User: The target is a bacterial globin domain-containing protein: MAGPEPKEIVLASLSRCAGKEGFISSFYLRFMAASPDIPPYFRKTDFEKQNKMLLRSLMLSVGAMNGDSVSLKELGERAKSHDREHLNVHPTLYPFWLDALAQTVRQYDDKWTPLIDEAWRKTFQHVIDYMSRRY

The starting minibinder is: MSEAERFLRELKEFDRLFKEFVRLLEARRRRRGRSDSDEYIIYIIFRFFMYAPGDPEALRELIEALKQ

In silico complex, binder last:
Amino acid sequence: MAGPEPKEIVLASLSRCAGKEGFISSFYLRFMAASPDIPPYFRKTDFEKQNKMLLRSLMLSVGAMNGDSVSLKELGERAKSHDREHLNVHPTLYPFWLDALAQTVRQYDDKWTPLIDEAWRKTFQHVIDYMSRRY
Amino acid sequence: MSEAERFLRELKEFDRLFKEFVRLLEARRRRRGRSDSDEYIIYIIFRFFMYAPGDPEALRELIEALKQ
Repeated sequence: MAGPEPKEIVLASLSRCAGKEGFISSFYLRFMAASPDIPPYFRKTDFEKQNKMLLRSLMLSVGAMNGDSVSLKELGERAKSHDREHLNVHPTLYPFWLDALAQTVRQYDDKWTPLIDEAWRKTFQHVIDYMSRRY
Repeated sequence: MSEAERFLRELKEFDRLFKEFVRLLEARRRRRGRSDSDEYIIYIIFRFFMYAPGDPEALRELIEALKQ
């Protein structure tokens, strides 16, 4: 019998993690500690620019969640393409990001298993692969 | 106050708002059919983890949009 899809496992795990104090802050502290190249991305000036771009893109994504599935997929692909062009995070940092996230999940998910770890890594590796491609 | 101390204080508020954001995403997922929206929810989460540290105002604005 097939089990739940990796994305379903991730979303259930995220609910457990987000319900605990400190999940997001522990992730960022772990990510920032992973390489000296990472903290400069979090300077306040860079935050304000990135946050404005993020807010615009997230509002588009929220609007797409209210539309049909065909429009949602198309808008998602356009948003991903826009992010690759305008968000200036070097792709060599994405493995550090994923490892920090997976380790934080292990710390915070009281139902953690290697299957949950695999689901998180597979799910977000697909996003990272798309974001890392350059033409 | 140092930039690091300010950042950590903002992260604590971000933890609280992130909990509310996840709750609202789950509610929308239940209304919209799980398989059709899961990929886009994952992408939204990726963007929060990658790009939205230390700006609770941006997250509050998104939370208000999700309530509409």

Model: All structures and binding effects here are model predictions, so experiments might show something different.

User: In the binder's first helix, Phe14 rests on target Ile24, while Arg32 touches target Met65 and hydrogen-bonds to its backbone. Could F14W with R32L cost the binder some of its grip?

Model: No, the predicted grip stays about as before. Trp14 finds no stable partner, and Leu32 keeps the Met65 contact without the hydrogen bond, suggesting that bond is dispensable. The starting design remains the running best.

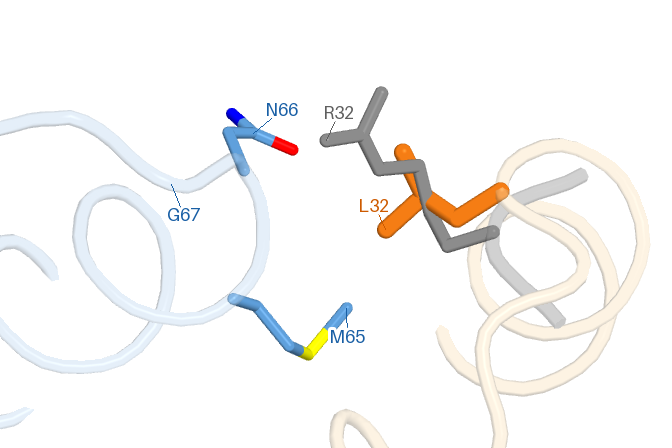
R32L near target Met65 and Asn66, with the old side chain gray, the new one orange and target residues blue. Only one of the repeated predictions is pictured each time, with dashes for its possible hydrogen bonds; only those that persist from model to model count as bonds in the text.

User: In the binder's second helix, Asp36 grazes target Leu72, and Met50 sits against target Val89, Tyr94 and Trp97. Would you expect D36T with M50F to loosen the hold?

Model: Yes, the modelled hold loosens, so neither is kept. Thr36 has no steady partner, while Phe50 retains methionine's neighbours and adds target Phe31. A rigid ring may fit there less well than a flexible chain, though either substitution could be responsible.

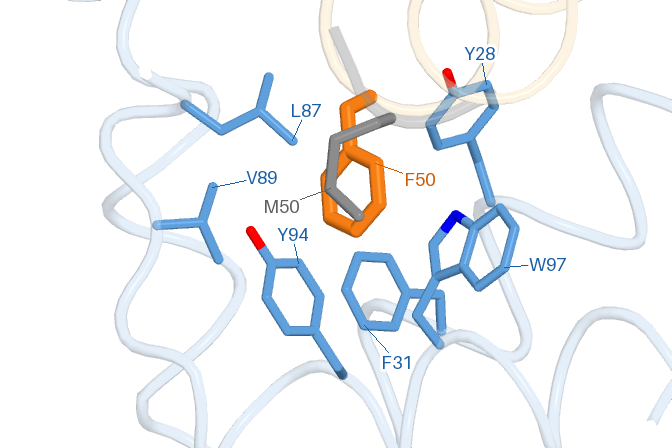
M50F among target Phe31, Val89, Tyr94 and Trp97.

User: On that helix, Tyr40 touches target Leu72 and Gly76, and Ile42 nestles among target Lys7, Val10, Leu11, Thr123 and Phe124. Does Y40K with I42N weaken binding?

Model: Yes, predicted binding is far weaker, and the variant is dropped. Its placement on the target is too uncertain to describe contacts. Putting polar asparagine into a largely hydrophobic pocket is a plausible cause, but Lys40 may contribute.

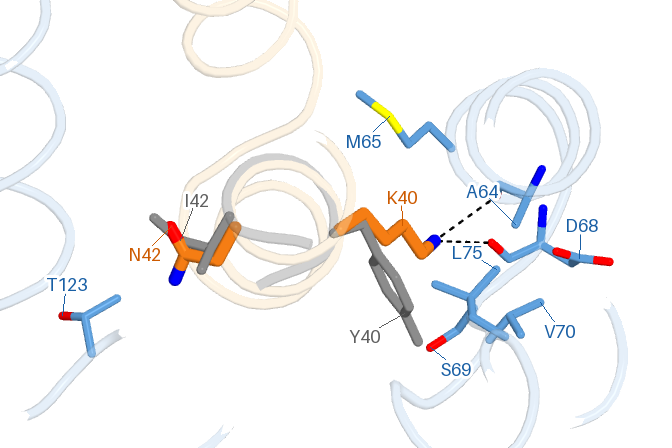
Y40K and I42N with target Ala64, Met65, Leu75 and Thr123.

User: Binder Tyr43, also in the second helix, contacts target Ala79, Lys80 and Val127 and hydrogen-bonds to target Asp83. Does the binder bind better with Y43H?

Model: No, it is predicted to bind about the same, so tyrosine stays. His43 keeps only the Val127 contact, which suggests that tyrosine's other interactions add little.

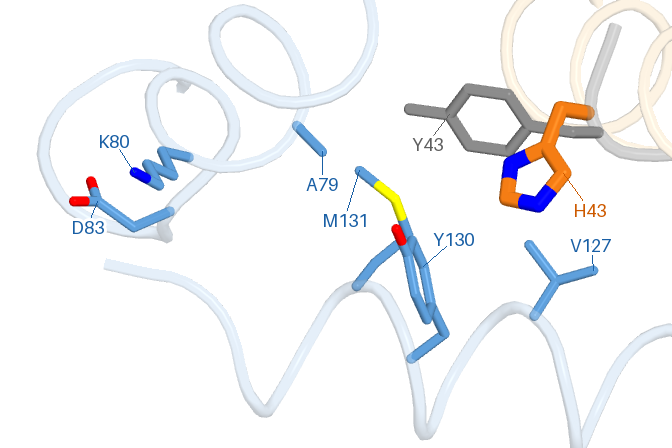
Y43H near target Ala79, Lys80, Asp83 and Val127.

User: Second-helix Glu39 forms a salt bridge with target Lys80 but lies near the like charge of target Glu77. Characterise the binding outcome of E39I.

Model: Impaired binding is predicted, and the variant is set aside. Ile39 touches target Lys7 but cannot pair with its charge. With lysines nearby, this position probably prefers an acid.

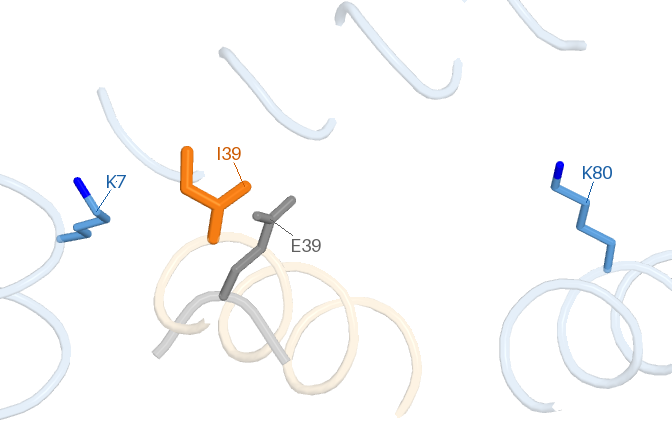
E39I with target Lys7 and Lys80.

User: Binder Arg32 hydrogen-bonds to target Met65, and binder Tyr40 leans on target Leu72 and Gly76. Could R32F with Y40H cost some grip?

Model: Yes, the computed grip loosens, leaving the running best unchanged. Phe32 only brushes target Asn66, and His40 has no lasting contact. Lost packing at either position could explain it.

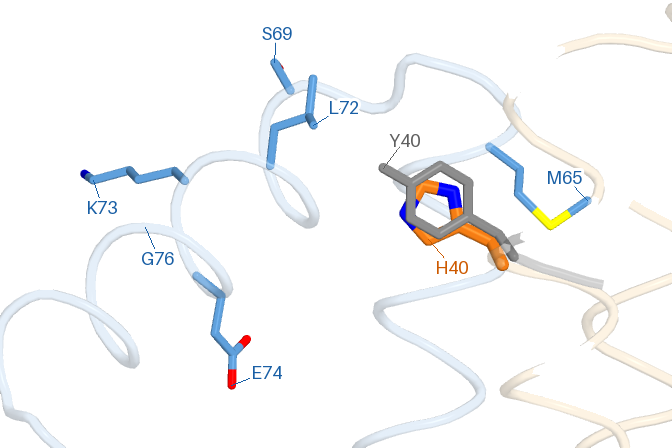
Y40H near target Met65, Leu72 and Gly76.

User: First-helix Phe18 lies against target Leu14, Ala18, Phe23 and Ile24. Asp55, in the loop after the binder's second helix, hydrogen-bonds to target Asn51. Would you expect F18Y with D55Q to loosen the hold?

Model: Yes, it loosens in the prediction, and both are discarded. Tyr18 keeps only target Leu14 and Ile24, while Gln55 touches Asn51 without the hydrogen bond. The added hydroxyl may suit that nonpolar patch poorly, though the two effects cannot be separated.

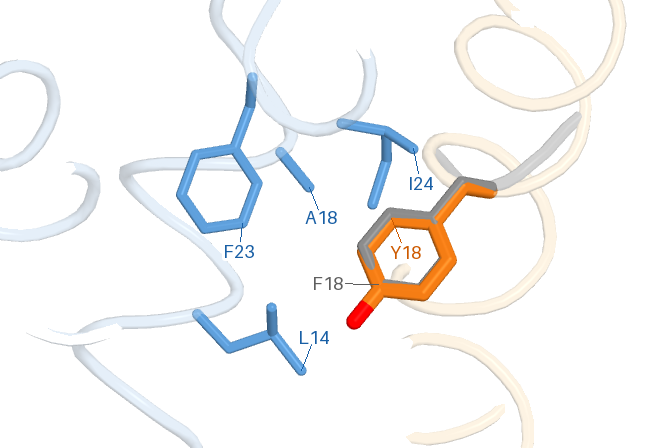
F18Y beside target Leu14, Ala18, Phe23 and Ile24.

User: Second-helix Phe49 sits among target Phe23, Ile24, Phe27, Trp97 and Leu101, its backbone hydrogen-bonding to target Tyr28 and Trp97. Binder Glu39 pairs with target Lys80. Does E39D with F49M weaken binding?

Model: No, it strengthens predicted binding, and this variant becomes the running best. Asp39 forms a salt bridge with target Lys7 and no longer sits close to target Glu77. Met49 keeps most of the pocket contacts, though neither backbone bond appears. Less repulsion, a more adaptable pocket residue, or both may account for the gain.

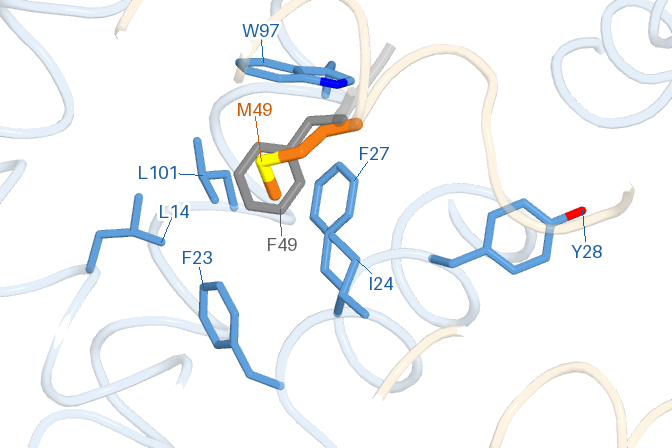
F49M among target Phe23, Ile24, Phe27, Trp97 and Leu101.

User: First-helix Asp15 touches target Gly22 and hydrogen-bonds to target Ile24 and Ser25. Second-helix Arg47 touches target Leu54 and forms a salt bridge with target Asp83. Does the binder bind better with D15N and R47E?

Model: Yes, better by prediction, so both join the running best. Asn15 keeps Gly22 and the bonds to Ser25. Glu47 gives up the salt bridge, hydrogen-bonds to target Ser57 and lies against target Leu54 and Leu58. A neutral amide may be cheaper to bury at position 15, but neither substitution can be credited alone.

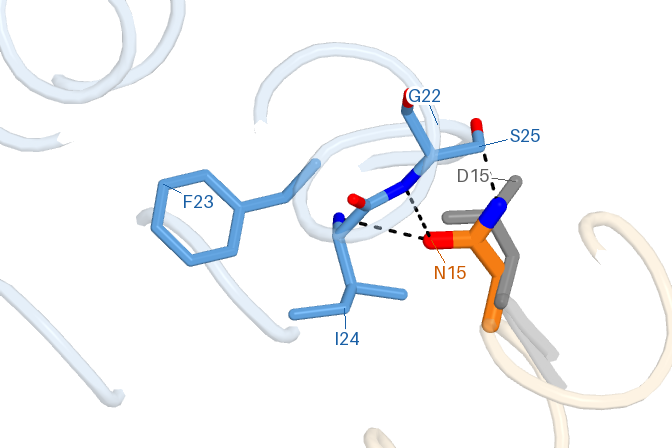
D15N beside target Gly22, Phe23, Ile24 and Ser25.

User: Second-helix Phe48 contacts target Leu58, and binder Asp55 now touches target Phe47 as well as bonding to Asn51. Characterise the binding outcome of F48Y with D55Q.

Model: Essentially unchanged binding is predicted, and neither is adopted. Tyr48 meets target Ile24 instead, and Gln55 keeps Phe47 but loses the hydrogen bond. Both changes may be mild, or they may offset each other.

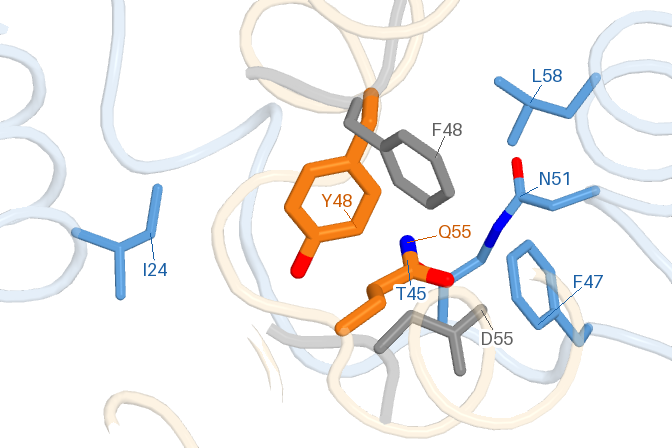
D55Q and F48Y with target Ile24, Phe47, Asn51 and Leu58.

User: Binder Met49 fills the pocket around target Phe23, Phe27 and Trp97, while Ala52, in the binder's loop, skims target Phe47 and Leu54. Could M49L with A52I cost some grip?

Model: Yes, the predicted grip loosens greatly, and the pair is dropped. Leu49 keeps the pocket contacts except Phe23, and Ile52 presses on target Gln50. Branching may fit the pocket poorly, or the loop may lack room for isoleucine.

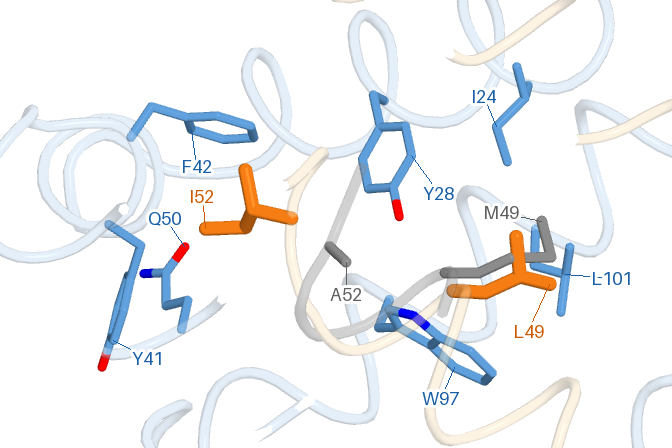
M49L and A52I with target Ile24, Gln50, Trp97 and Leu101.

User: Tyr51 ends the binder's second helix, against target Leu54, Leu87 and Val89. Would you expect Y51A to loosen the hold?

Model: Yes, the modelled hold is far looser, so tyrosine stays. Ala51 reaches only Leu54. The large ring probably spans a gap to the target loop carrying Leu87 and Val89, which a methyl group cannot do.

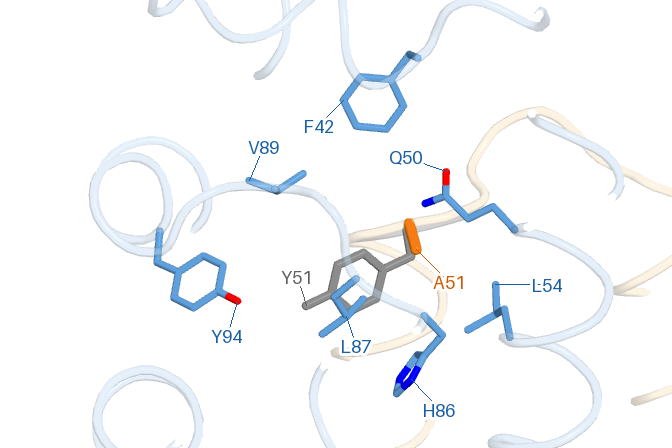
Y51A near target Leu54, His86, Leu87 and Val89.

User: Binder Phe14 still rests on target Ile24. Does F14L weaken binding?

Model: No, computed binding strengthens, and this variant becomes the running best. Binder Leu14 touches both Ile24 and Ser25 of the target. Since tryptophan brought no gain in its paired variant, a compact aliphatic side chain seems to suit this surface better than a ring.

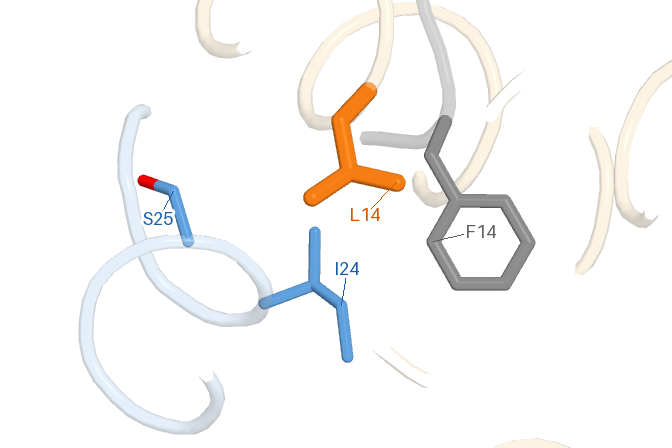
F14L beside target Ile24 and Ser25.

User: Binder Ala52 lightly touches target Phe42, Phe47, Asn51 and Leu54. Does the binder bind better with A52P?

Model: No, far worse in the prediction, so alanine stays. Pro52 settles on Phe42, but binder Met49, Pro53 and Asp55 each lose contact with a target phenylalanine. Proline's constrained backbone probably distorts the loop.

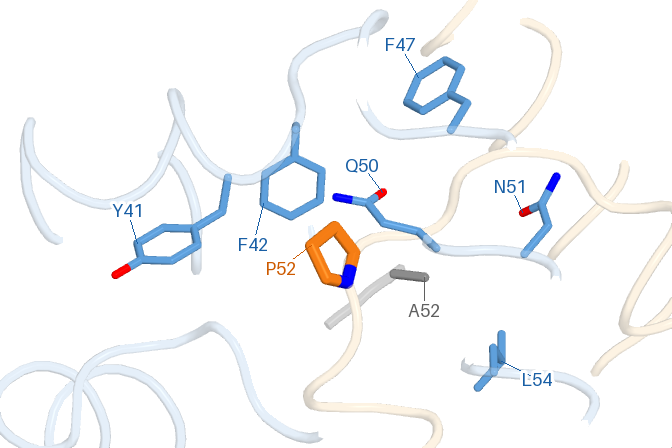
A52P among target Phe42, Phe47, Asn51 and Leu54.

User: Binder Asp55 touches target Phe47 and hydrogen-bonds to target Asn51. Characterise the binding outcome of D55S.

Model: Severely impaired binding is predicted, and aspartate is retained. Ser55 still bonds to Asn51 but loses Phe47, and binder Pro53 loses target Phe27. Glutamine kept Phe47 without that bond in the tolerated F48Y variant, so reach may matter more here than the hydrogen bond.

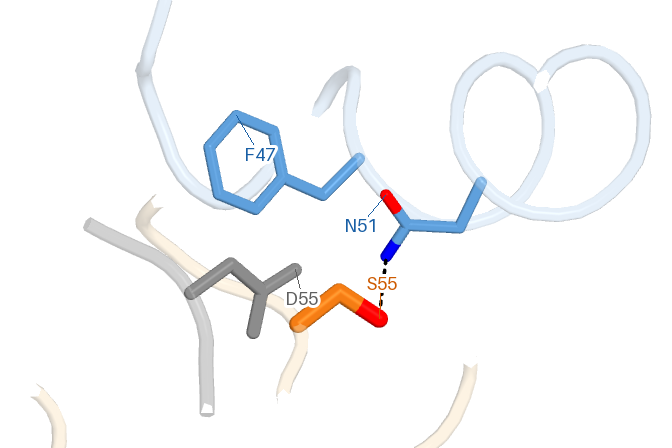
D55S with target Phe47 and Asn51.

User: Binder Ile42 sits among target Val10, Leu11, Thr123 and Phe124. Could I42L cost some grip?

Model: Yes, the computed grip loosens sharply, so isoleucine stays. Leu42 keeps Thr123 and Phe124 but trades Val10 and Leu11 for target Lys7. The pocket apparently needs isoleucine's shape as well as its hydrophobicity.

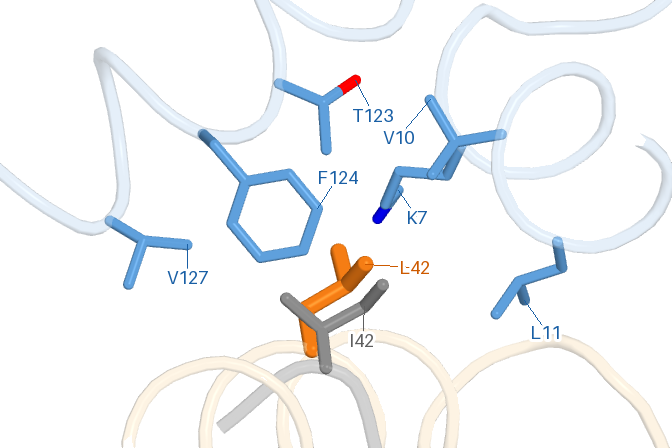
I42L among target Lys7, Val10, Leu11, Thr123 and Phe124.

User: First-helix Arg28 lies along target Val62 and Met65, while second-helix Ser35 has no steady target contact. Would you expect R28Y with S35R to loosen the hold?

Model: Yes, the predicted hold is much looser, and neither is kept. Binder Tyr28 retains only Met65, and Arg35 just grazes target Glu5. These modest contact changes do not explain so large a loss.

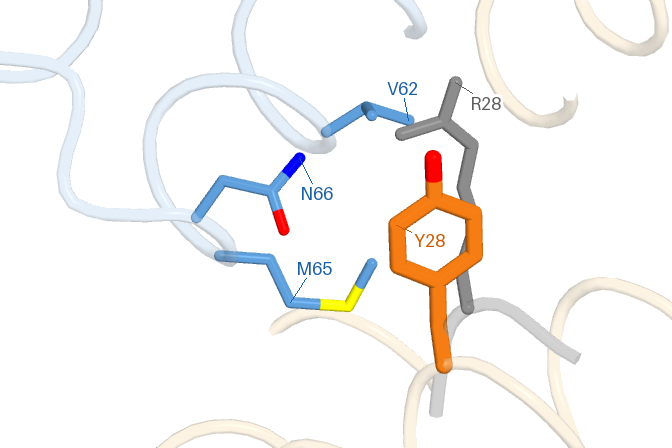
R28Y near target Val62, Met65 and Asn66.

User: Which design is best overall?

Model: The one carrying F14L, D15N, E39D, R47E and F49M: MSEAERFLRELKELNRLFKEFVRLLEARRRRRGRSDSDDYIIYIIFEFMMYAPGDPEALRELIEALKQ

It is predicted to bind far better than the start, with a confidently modelled interface.

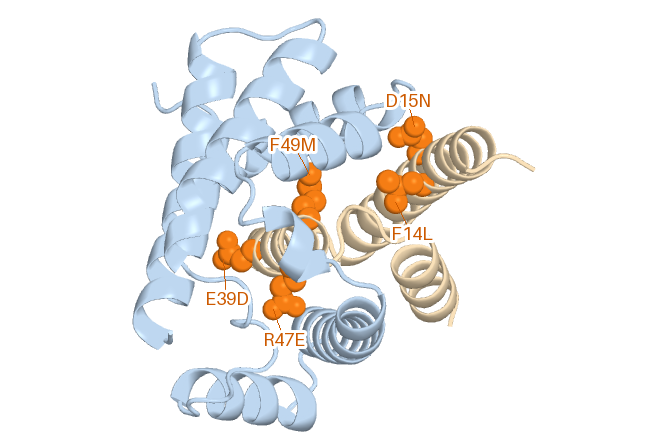
The final complex, with the target pale blue, the binder pale orange and side chains that differ from the start as orange spheres.

User: What does this target want from a binder?

Model: The predictions favor a closely fitted hydrophobic face on the binder's second helix: isoleucine at 42 against target Val10, Leu11 and Phe124, a large ring at 51 reaching target Val89, and Phe46, Met49 and Met50 around target Trp97. On the first helix, they favor leucine at 14 against target Ile24 and Ser25, with Phe18 covering the adjoining nonpolar patch. In the loop, they favor small Ala52, and Asp55 reaching target Phe47 and Asn51.

The favored polar partners are binder Asn15 for target Ser25, Asp39 for target Lys7 and Glu47 for target Ser57. These choices, like those at 18, 49 and 50, rest on paired substitutions, and Phe46 rests on contacts alone.

The predictions argue against replacing the acid at 39 with a hydrophobic residue, shrinking 51 or 55, putting proline or possibly bulk at 52, and assuming that leucine can stand in for isoleucine at 42.